# A minibinder on a DHHA1 domain

The starting design was an 89-residue minibinder, seated by two helices and nearby loops against a DHHA1 domain-containing protein from Betaproteobacteria. All structures and binding outcomes here came from computation, not from measurement.

Target sequence: RAKAELAVHAGAKLLDDAKDLGAAKLVAAQIEADAAALREIVTDLSGKSDNAVILLAAVNDGKISLCAGVSKPLTGKVKAGDLVKFAAEQVGGKGGGRPDLAQAGGTDAGKLPEMLVSVESWLCQKLS

Starting binder sequence: EDIFSYYDLGDENDRFYYASLYLATYKYLKKKGIERELSFEEFKEVVRENPEILDILGYIFIHLDKLDEEDKRILDEFMKKFLEIAKQQ

A model of the two together, with the target as the first chain:
């Protein structure tokens, strides 16, 4: 119960701190979560907005879990599967999914900060 | 509108995703005592009816280096089978 409460609270703050790119709001961050919680948080964040693009990462036992979400109205322009593949490639992983929700793994946690920073440029290219 | 609407089996990355999803489906059904090969249409239906298979897929993606030999064989087999489906289109 306390763990679920912390995940919801952390998720809500992530959207408040989203980077506003005009056509979309971007959240690209590493958080403390297991893989199931990661997917739940991503789904919640992308569902709360019409123009959110979400990529969350968690590291557990040296393995990276990635989950990407895109608000459904925006999925014609930006696809979660494409985002998560872009992200996973940089951290030695693979993945995919639906236009609104995708998941991947990774093995190179050392590359994670660089990958998270790269998402904004990638998204700006998709939005232009 | 779902994971079977937007991807192309002619693309290697999409094939890997669908082959991994097939492996997740196989593991899901095996836990329920079902151990047979599904047609592509059956596979899609099982996934649509059982969204919890996506949790198993997530586990597969973060543990690709720990797949056992049966898992690797299935993944490789369906990489090939899905390529053959793409060639028929």
């Amino acid at each position: 119960r306390a763990k679920a409460e912390l995940a919801v609270h952390a998720g809500a703050k992530l959207l408040d701190d989203a980077k506003d790119l005009g056509a979309a709001k971007l959240v690209a961050a590493q958080i403390e979560a297991d893989a199931a919680a990661l997917r739940e948080i991503v789904t919640d964040l992308s569902g709360k907005s019409d123009n959110a693009v979400i990529l969350l990462a968690a590291v557990n036992d040296g393995k990276i879990s990635l989950c990407a979400g895109v608000s459904k109205p925006l999925t014609g322009k930006v696809k979660a599967g494409d985002l998560v593949k872009f992200a996973a490639e940089q951290v030695g992983g693979k993945g995919g999914g639906r236009p609104d929700l995708a998941q991947a793994g990774g093995t190179d946690a050392g590359k994670l900060p660089e990958m998270l920073v790269s998402v904004e440029s990638w998204l700006c290219q998709k939005l232009s | 509108e779902d994971i079977f609407s937007y991807y192309d089996l002619g693309d290697e990355n999409d094939r890997f995703y669908y082959a991994s999803l097939y492996l997740a489906t196989y593991k899901y059904l095996k836990k329920k005592g079902i151990e047979r090969e599904l047609s592509f249409e059956e596979f899609k239906e099982v996934v649509r009816e059982n969204p919890e298979i996506l949790d198993i897929l997530g586990y597969i993606f973060i543990h690709l280096d720990k797949l056992d030999e049966e898992d690797k064989r299935i993944l490789d087999e369906f990489m090939k089978k899905f390529l053959e489906i793409a060639k028929q289109q």

The binder's N-terminal loop and helix 1 lay along the target's glycine-rich stretch from K94 to P99. On binder helix 3, F61 rested against target K94, G95, Q103 and A104. Binder D14, D55 and D65 formed salt bridges with target K85, R39 and K63, respectively.

Each mutant was made from and compared with the parent, meaning the best design up to that point, beginning with this one.

## Helix 3 and the binder's loops

The Y6L/D55Q mutant's predicted grip on the target was far looser than the parent's, and it could not be placed reliably. Binder Y6, in the N-terminal loop, had touched target P99, while D55 had paired with target R39. Removing either the ring or the charge could have been responsible. The parent was kept.

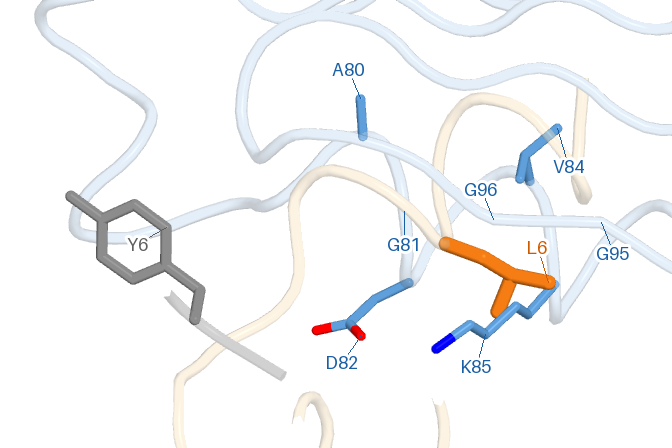
Y6L, with the mutant laid onto the parent's pose near target G81, D82, K85, G95 and G96; in all close-ups the old side chain is gray, the new one orange and the target's residues blue. The close-ups each come from a single predicted structure, whose polar contacts are dashed; only those that persist from model to model count as bonds in the text.

H63N with K66W gave a predicted gain in affinity. Neither old residue had made a steady contact. Now binder N63, on helix 3, hydrogen-bonded to target K63, and W66, in the following loop, lay against target K63 and T107. Lysine offers both a charged tip for an amide oxygen and a hydrocarbon stem for a ring, so both mutations may have helped. This mutant became the parent.

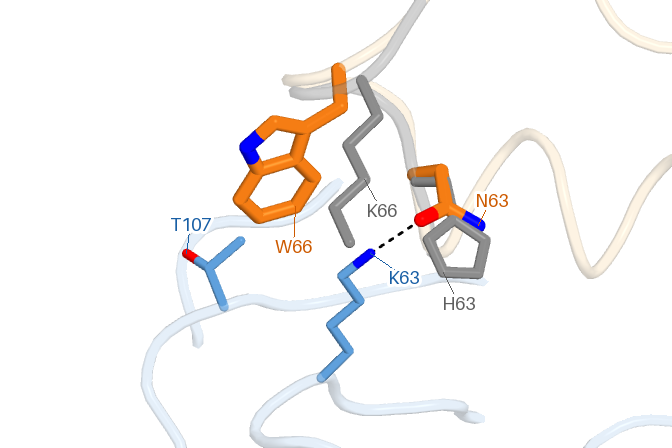
K66W and H63N with target K63 and T107.

Next came E1K with L54R, predicted to make a looser binder. At the binder's N-terminus, E1 had grazed target K72 and R98, whereas lysine found no lasting partner. On helix 3, R54 kept the backbone hydrogen bond to target Q103 but brought positive charge near target R39 and R98. Repulsion may have contributed, as may the loss of binder L64's contact with target K94.

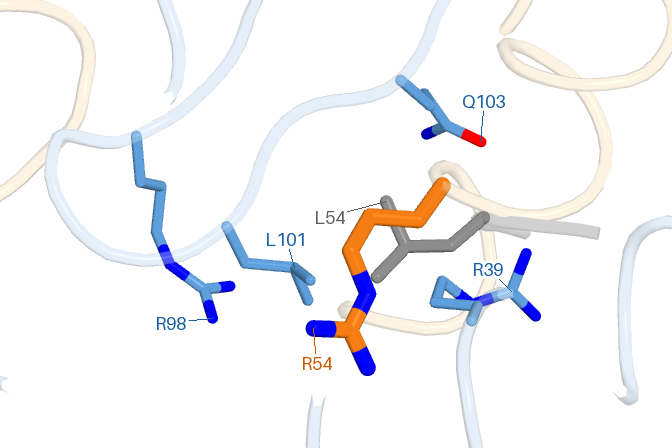
L54R with target R39, R98, L101 and Q103.

For the F61Q/N63T mutant, predicted affinity declined sharply, and no dependable pose emerged. Binder F61 had covered target G95, Q103 and A104. Glycine and alanine leave an exposed surface that suits a flat ring, and glutamine probably covered it poorly. Threonine may also have been too short to preserve N63's bond to target K63.

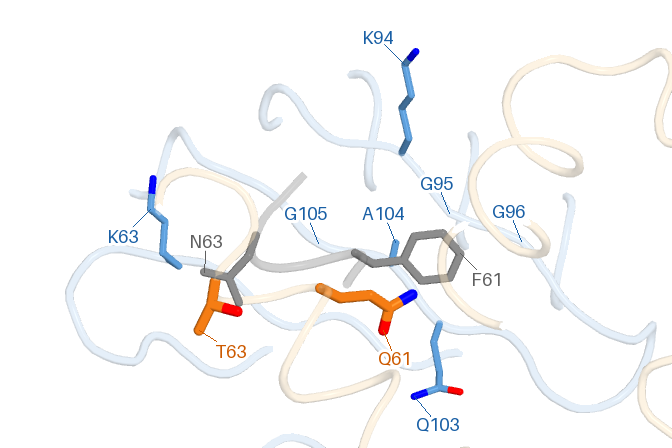
F61Q and N63T with target K63, K94 to G96 and Q103 to G105.

Binding after F16L and I62T was predicted to improve. On binder helix 1, leucine touched target K94 as phenylalanine had. On helix 3, I62 had leaned on target K63 and S65; threonine kept the first contact and hydrogen-bonded to the serine. Giving that hydroxyl a polar partner was a plausible benefit, though it was not tested alone. Binder D55 also picked up target A36. Both mutations were carried forward.

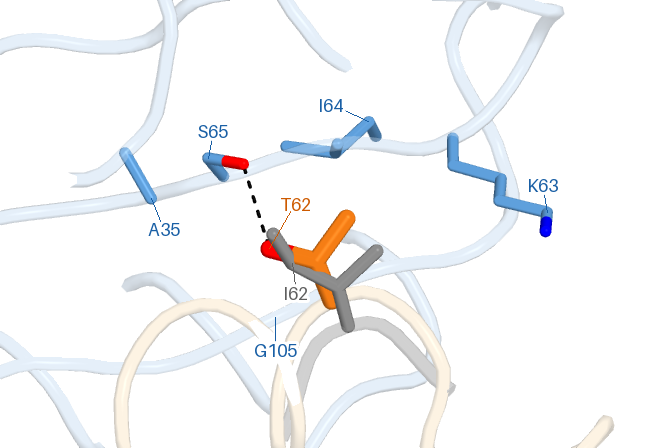
I62T with target A35, K63, S65 and G105.

Under I3F and F61W, modelled binding was impaired. Binder loop residue 3 went from skimming target R98 to resting on it, and W61 added Q103 to the target contacts F61 had held with K94, G95 and A104. The contacts did not explain the decline: touching more of the target did not guarantee a better prediction.

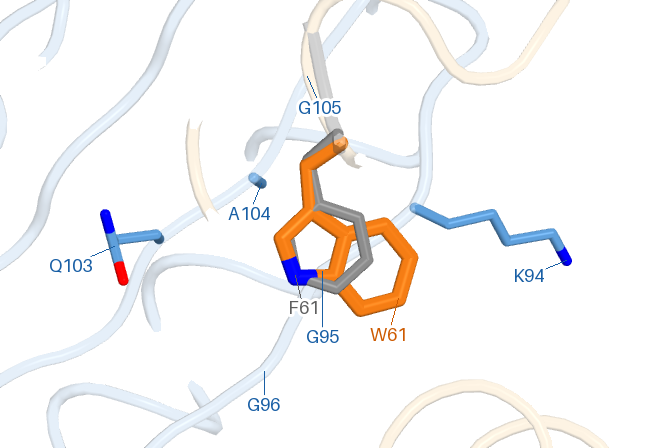
F61W with target K94 to G96 and Q103 to G105.

The L54R/L64M mutant was predicted to hold the target much more loosely. Binder R54 retained leucine's contact with target R39 and its backbone bond to Q103, though two adjacent arginines are an unpromising match. In the loop after helix 3, L64 had lain against target K94, and the more flexible methionine made no steady contact. That lost packing may have added to the cost.

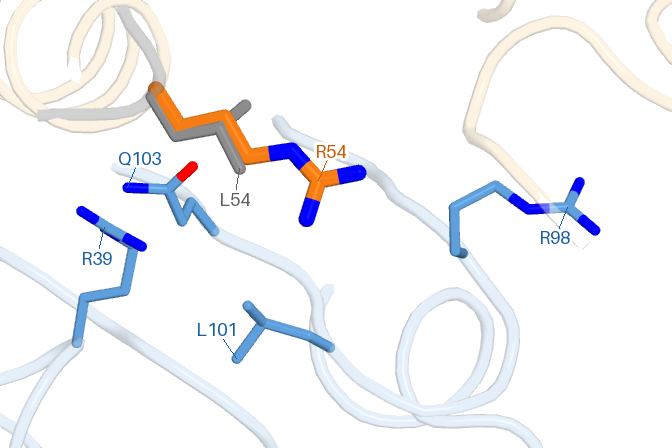
L54R with target R39, R98, L101 and Q103.

D55I with F61W brought a large predicted loss, leaving the binder's position uncertain. Binder D55 had touched target A36 and paired with R39, a salt bridge isoleucine cannot make. Since W61 had still docked in the earlier mutant, suspicion fell on losing the aspartate, although the accompanying mutations differed and nothing isolated it.

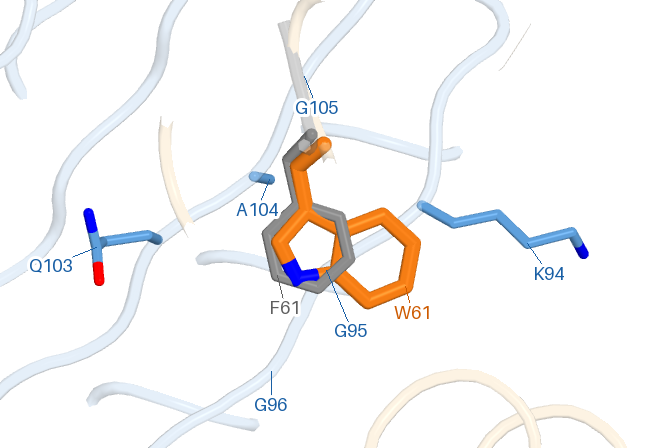
F61W with target K94 to G96 and Q103 to G105.

## Where helices 1 and 3 meet the target's strands

The Y17L/L54F mutant came out as a looser predicted binder than its parent. On binder helix 1, Y17 had spanned target G96 and G97, but leucine reached only G96. F54 kept the backbone bond to target Q103 and lost contact with R39. These losses apparently outweighed new contacts from binder Y6 and Y7 to target P99 and G97.

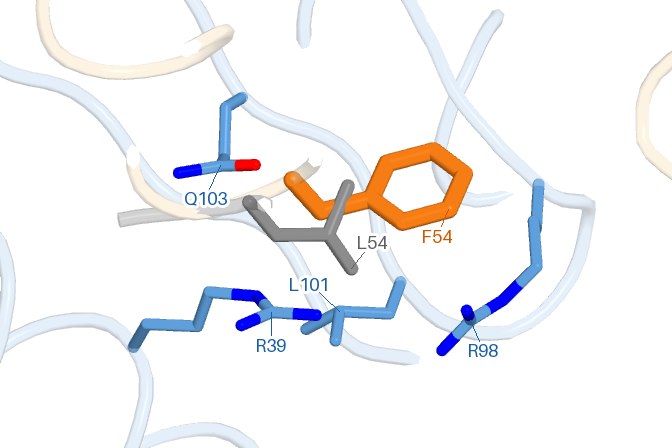
L54F with target R39, R98, L101 and Q103.

With Y17L and G58L, computed affinity fell steeply. Binder L17 again missed target G97. G58, on helix 3, had only brushed target A35 and Q103, while leucine pressed against both and S65. The larger decline than in the previous mutant suggested crowding: glycine may have been what let the helix sit close.

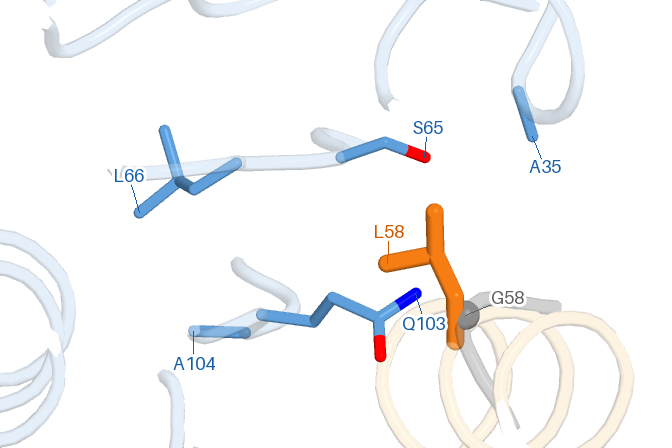
G58L with target A35, S65, L66, Q103 and A104.

Predicted binding after Y59R and F61H was greatly reduced, with no trustworthy placement. Binder Y59 had only just reached target A35, and arginine added positive charge to a helix facing a basic surface. Histidine kept a ring at binder position 61, but a smaller, more polar one for covering target G95 and A104. Either could have been costly.

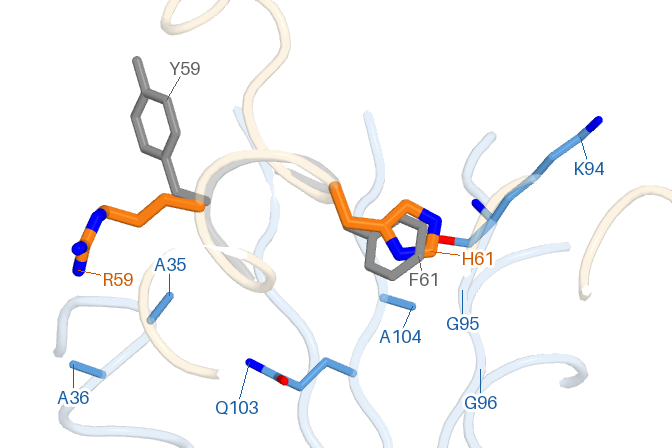
F61H and Y59R with target A35, A36, K94 to G96, Q103 and A104.

G58W with W66Y severely impaired modelled binding. Where binder G58 had scarcely touched, tryptophan met target A35, S65, C67 and Q103, and binder T62 lost its hydrogen bond to S65, again consistent with crowding. Meanwhile, binder Y66 failed to keep tryptophan's hold on target K63 and T107.

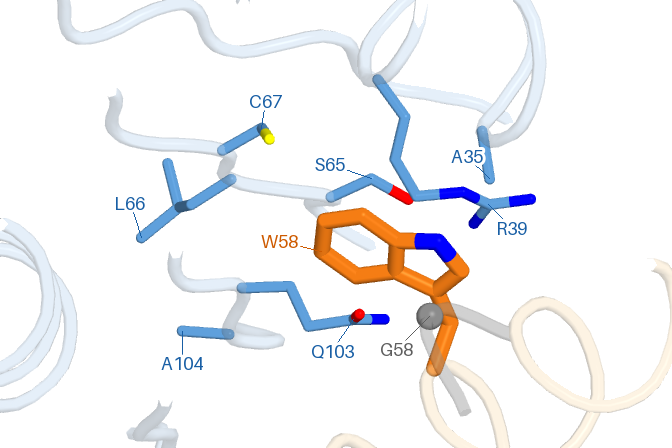
G58W with target A35, R39, S65, C67 and Q103.

## Helix 1 and the surface from K94 to D100

The D14L/S20T mutant's predicted grip was tighter than before. Both mutations lay on binder helix 1, and position 20 made no steady contact in either form. D14 had paired with target K85; L14 instead lay against R98, whose long stem can support a hydrophobic side chain.

The pose shifted. Binder Y6 gained target R98, P99 and a hydrogen bond to D100, while binder L16 and F61 left target K94 and L54 lost its backbone bond to Q103. The benefit probably came from this reseating as a whole. This mutant became the parent.

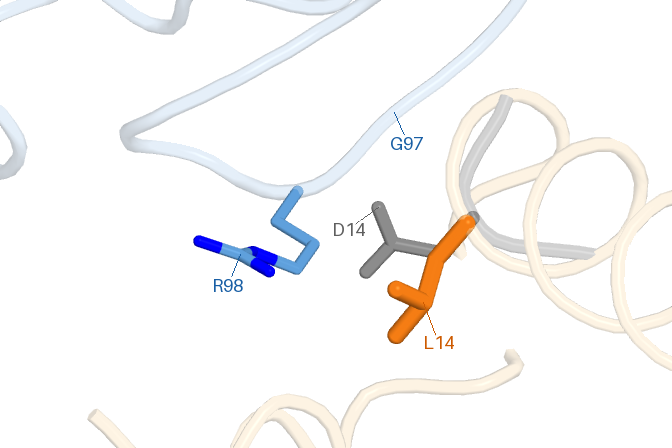
D14L, with the old binder laid onto the new pose, beside target G97 and R98.

N13Y with L64E produced a large predicted loss. In the new parent, binder N13 on helix 1 touched target G81, hydrogen-bonded to D82 and made a backbone-to-backbone bond with G97. Tyrosine traded these for packing on target K85, G95 and G96, and binder Y6 and Y17 lost hydrogen bonds too. E64 hardly reached target K94 despite its opposite charge. Bulk seemed a poor substitute for the polar network.

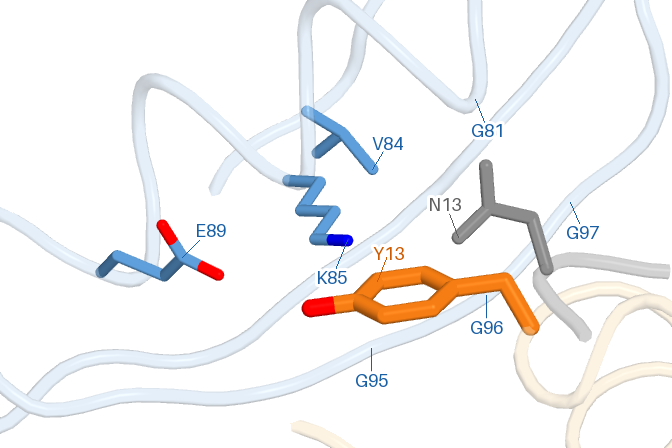
N13Y with target G81, K85 and G95 to G97.

E1R paired with L14Q was predicted to bind more loosely. Binder R1 put positive charge near target K72, which glutamate had grazed. Q14 only skimmed target G97, R98 and P99, where leucine had settled on R98, and binder Y6 lost R98 and its bond to D100. Repulsion and weaker packing were both plausible causes.

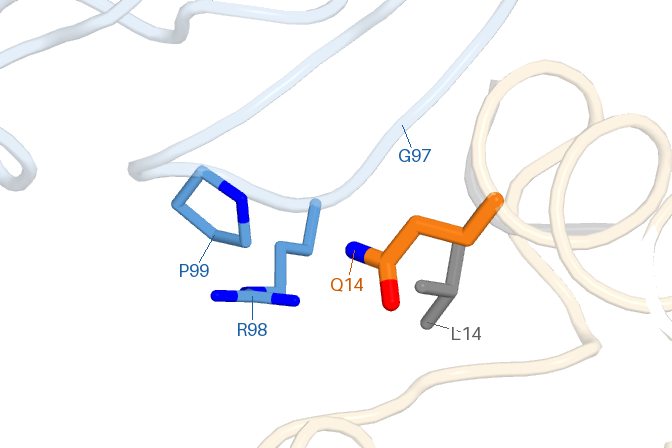
L14Q with target G97, R98 and P99.

## The two-sided contact around G95 and G105, and its flanks

For F61E with N63V, predicted affinity dropped heavily, and the pose was unresolved. Binder F61 had covered target G95, G96, Q103 and A104, with a backbone bond to G105. Glutamate would put a charge on that uncharged patch, while valine's side chain could not replace N63's hydrogen bond to target K63.

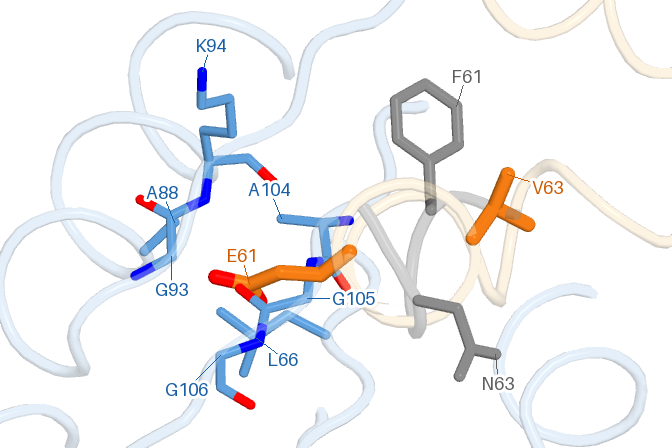
F61E and N63V, with the mutant laid onto the parent's pose near target G93, K94 and A104 to G106.

After F61I and L64F, binding was predicted to be much weaker. Binder I61 kept target Q103 and A104 but lost both glycines and the G105 backbone bond. F64 touched target K94 as leucine had. Binder Y6, Y17 and T62 all lost hydrogen bonds, suggesting a disturbed fit and a need for shape as well as hydrophobicity.

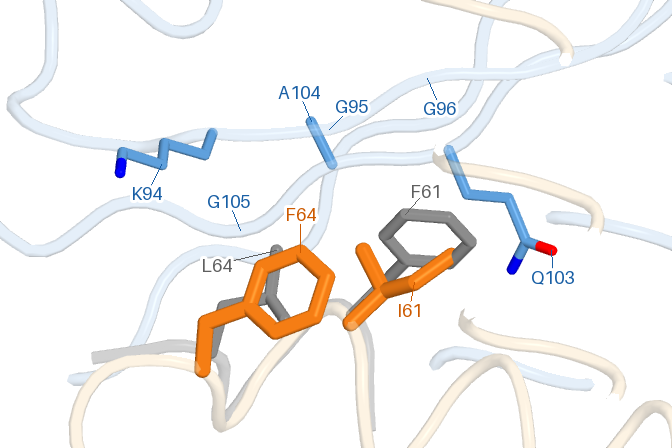
F61I and L64F with target K94 to G96 and Q103 to G105.

Modelled binding under E1L and L14I was impaired. Binder L1 lost glutamate's faint contact with target K72. I14 rested on target P99 instead of R98, while binder I3 left R98 and Y6 lost its bond to D100. Isoleucine branches closer to the backbone than leucine, which may have been enough to alter the seating.

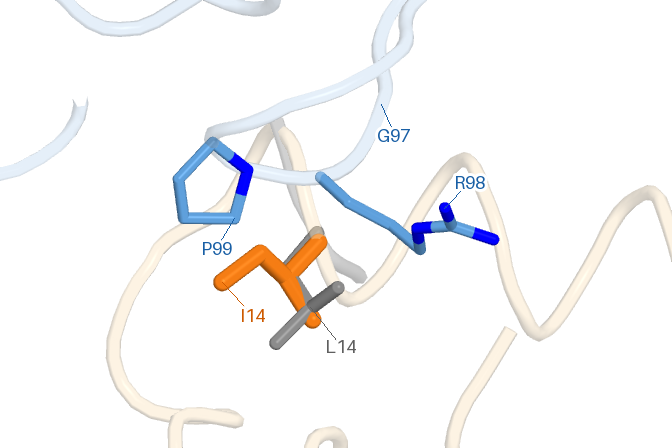
L14I with target G97, R98 and P99.

The Y6H/N63L mutant's predicted hold was looser than the parent's. Binder H6 kept none of tyrosine's contacts with target R98, P99 and D100, although neighbouring Y7 took up the first two. L63 touched target K63 without hydrogen-bonding to it. Losing a polar contact at each site was the likely cost, and the parent stood.

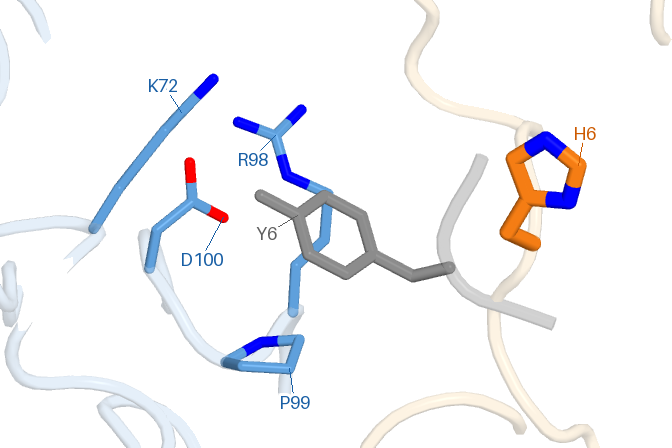
Y6H with target K72, R98, P99 and D100.

## What this target wants

The best design was the D14L/S20T mutant, which also carried F16L, I62T, H63N and K66W. It was predicted to bind far better than the start, with a confidently modelled interface.

Final binder sequence: EDIFSYYDLGDENLRLYYATLYLATYKYLKKKGIERELSFEEFKEVVRENPEILDILGYIFTNLDWLDEEDKRILDEFMKKFLEIAKQQ

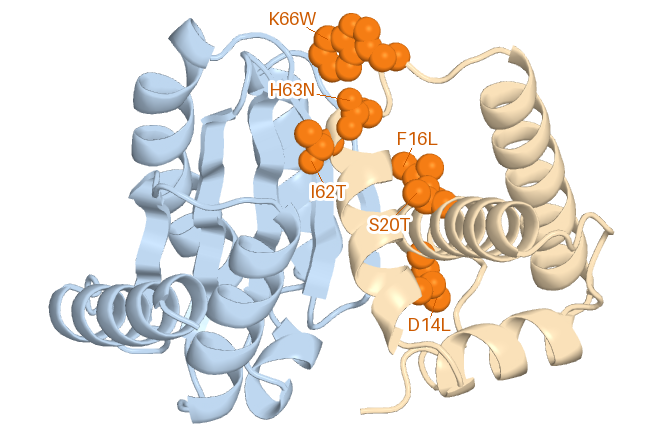
The whole final complex, with the target pale blue, the binder pale orange and side chains that differ from the start as orange spheres.

Because mutations always came in pairs, single-position preferences remained inferences. The predictions favored flat rings on the target's glycine-rich surface: binder F61 over G95, G96, Q103 and A104, and Y17 over G97 and R98. Every mutant that replaced either fared worse. They also favored binder leucines at 14, 54 and 64 against target R98, R39 and K94, and W66 against K63 and T107.

Around this packing, the predictions favored specific polar partners: binder D55 for target R39, T62 for S65, N63 for K63, N13 for D82 and Y6 for D100. They disfavored giving up those bonds, adding bulk at binder G58, or bringing positive charge near target R39, K72 and R98.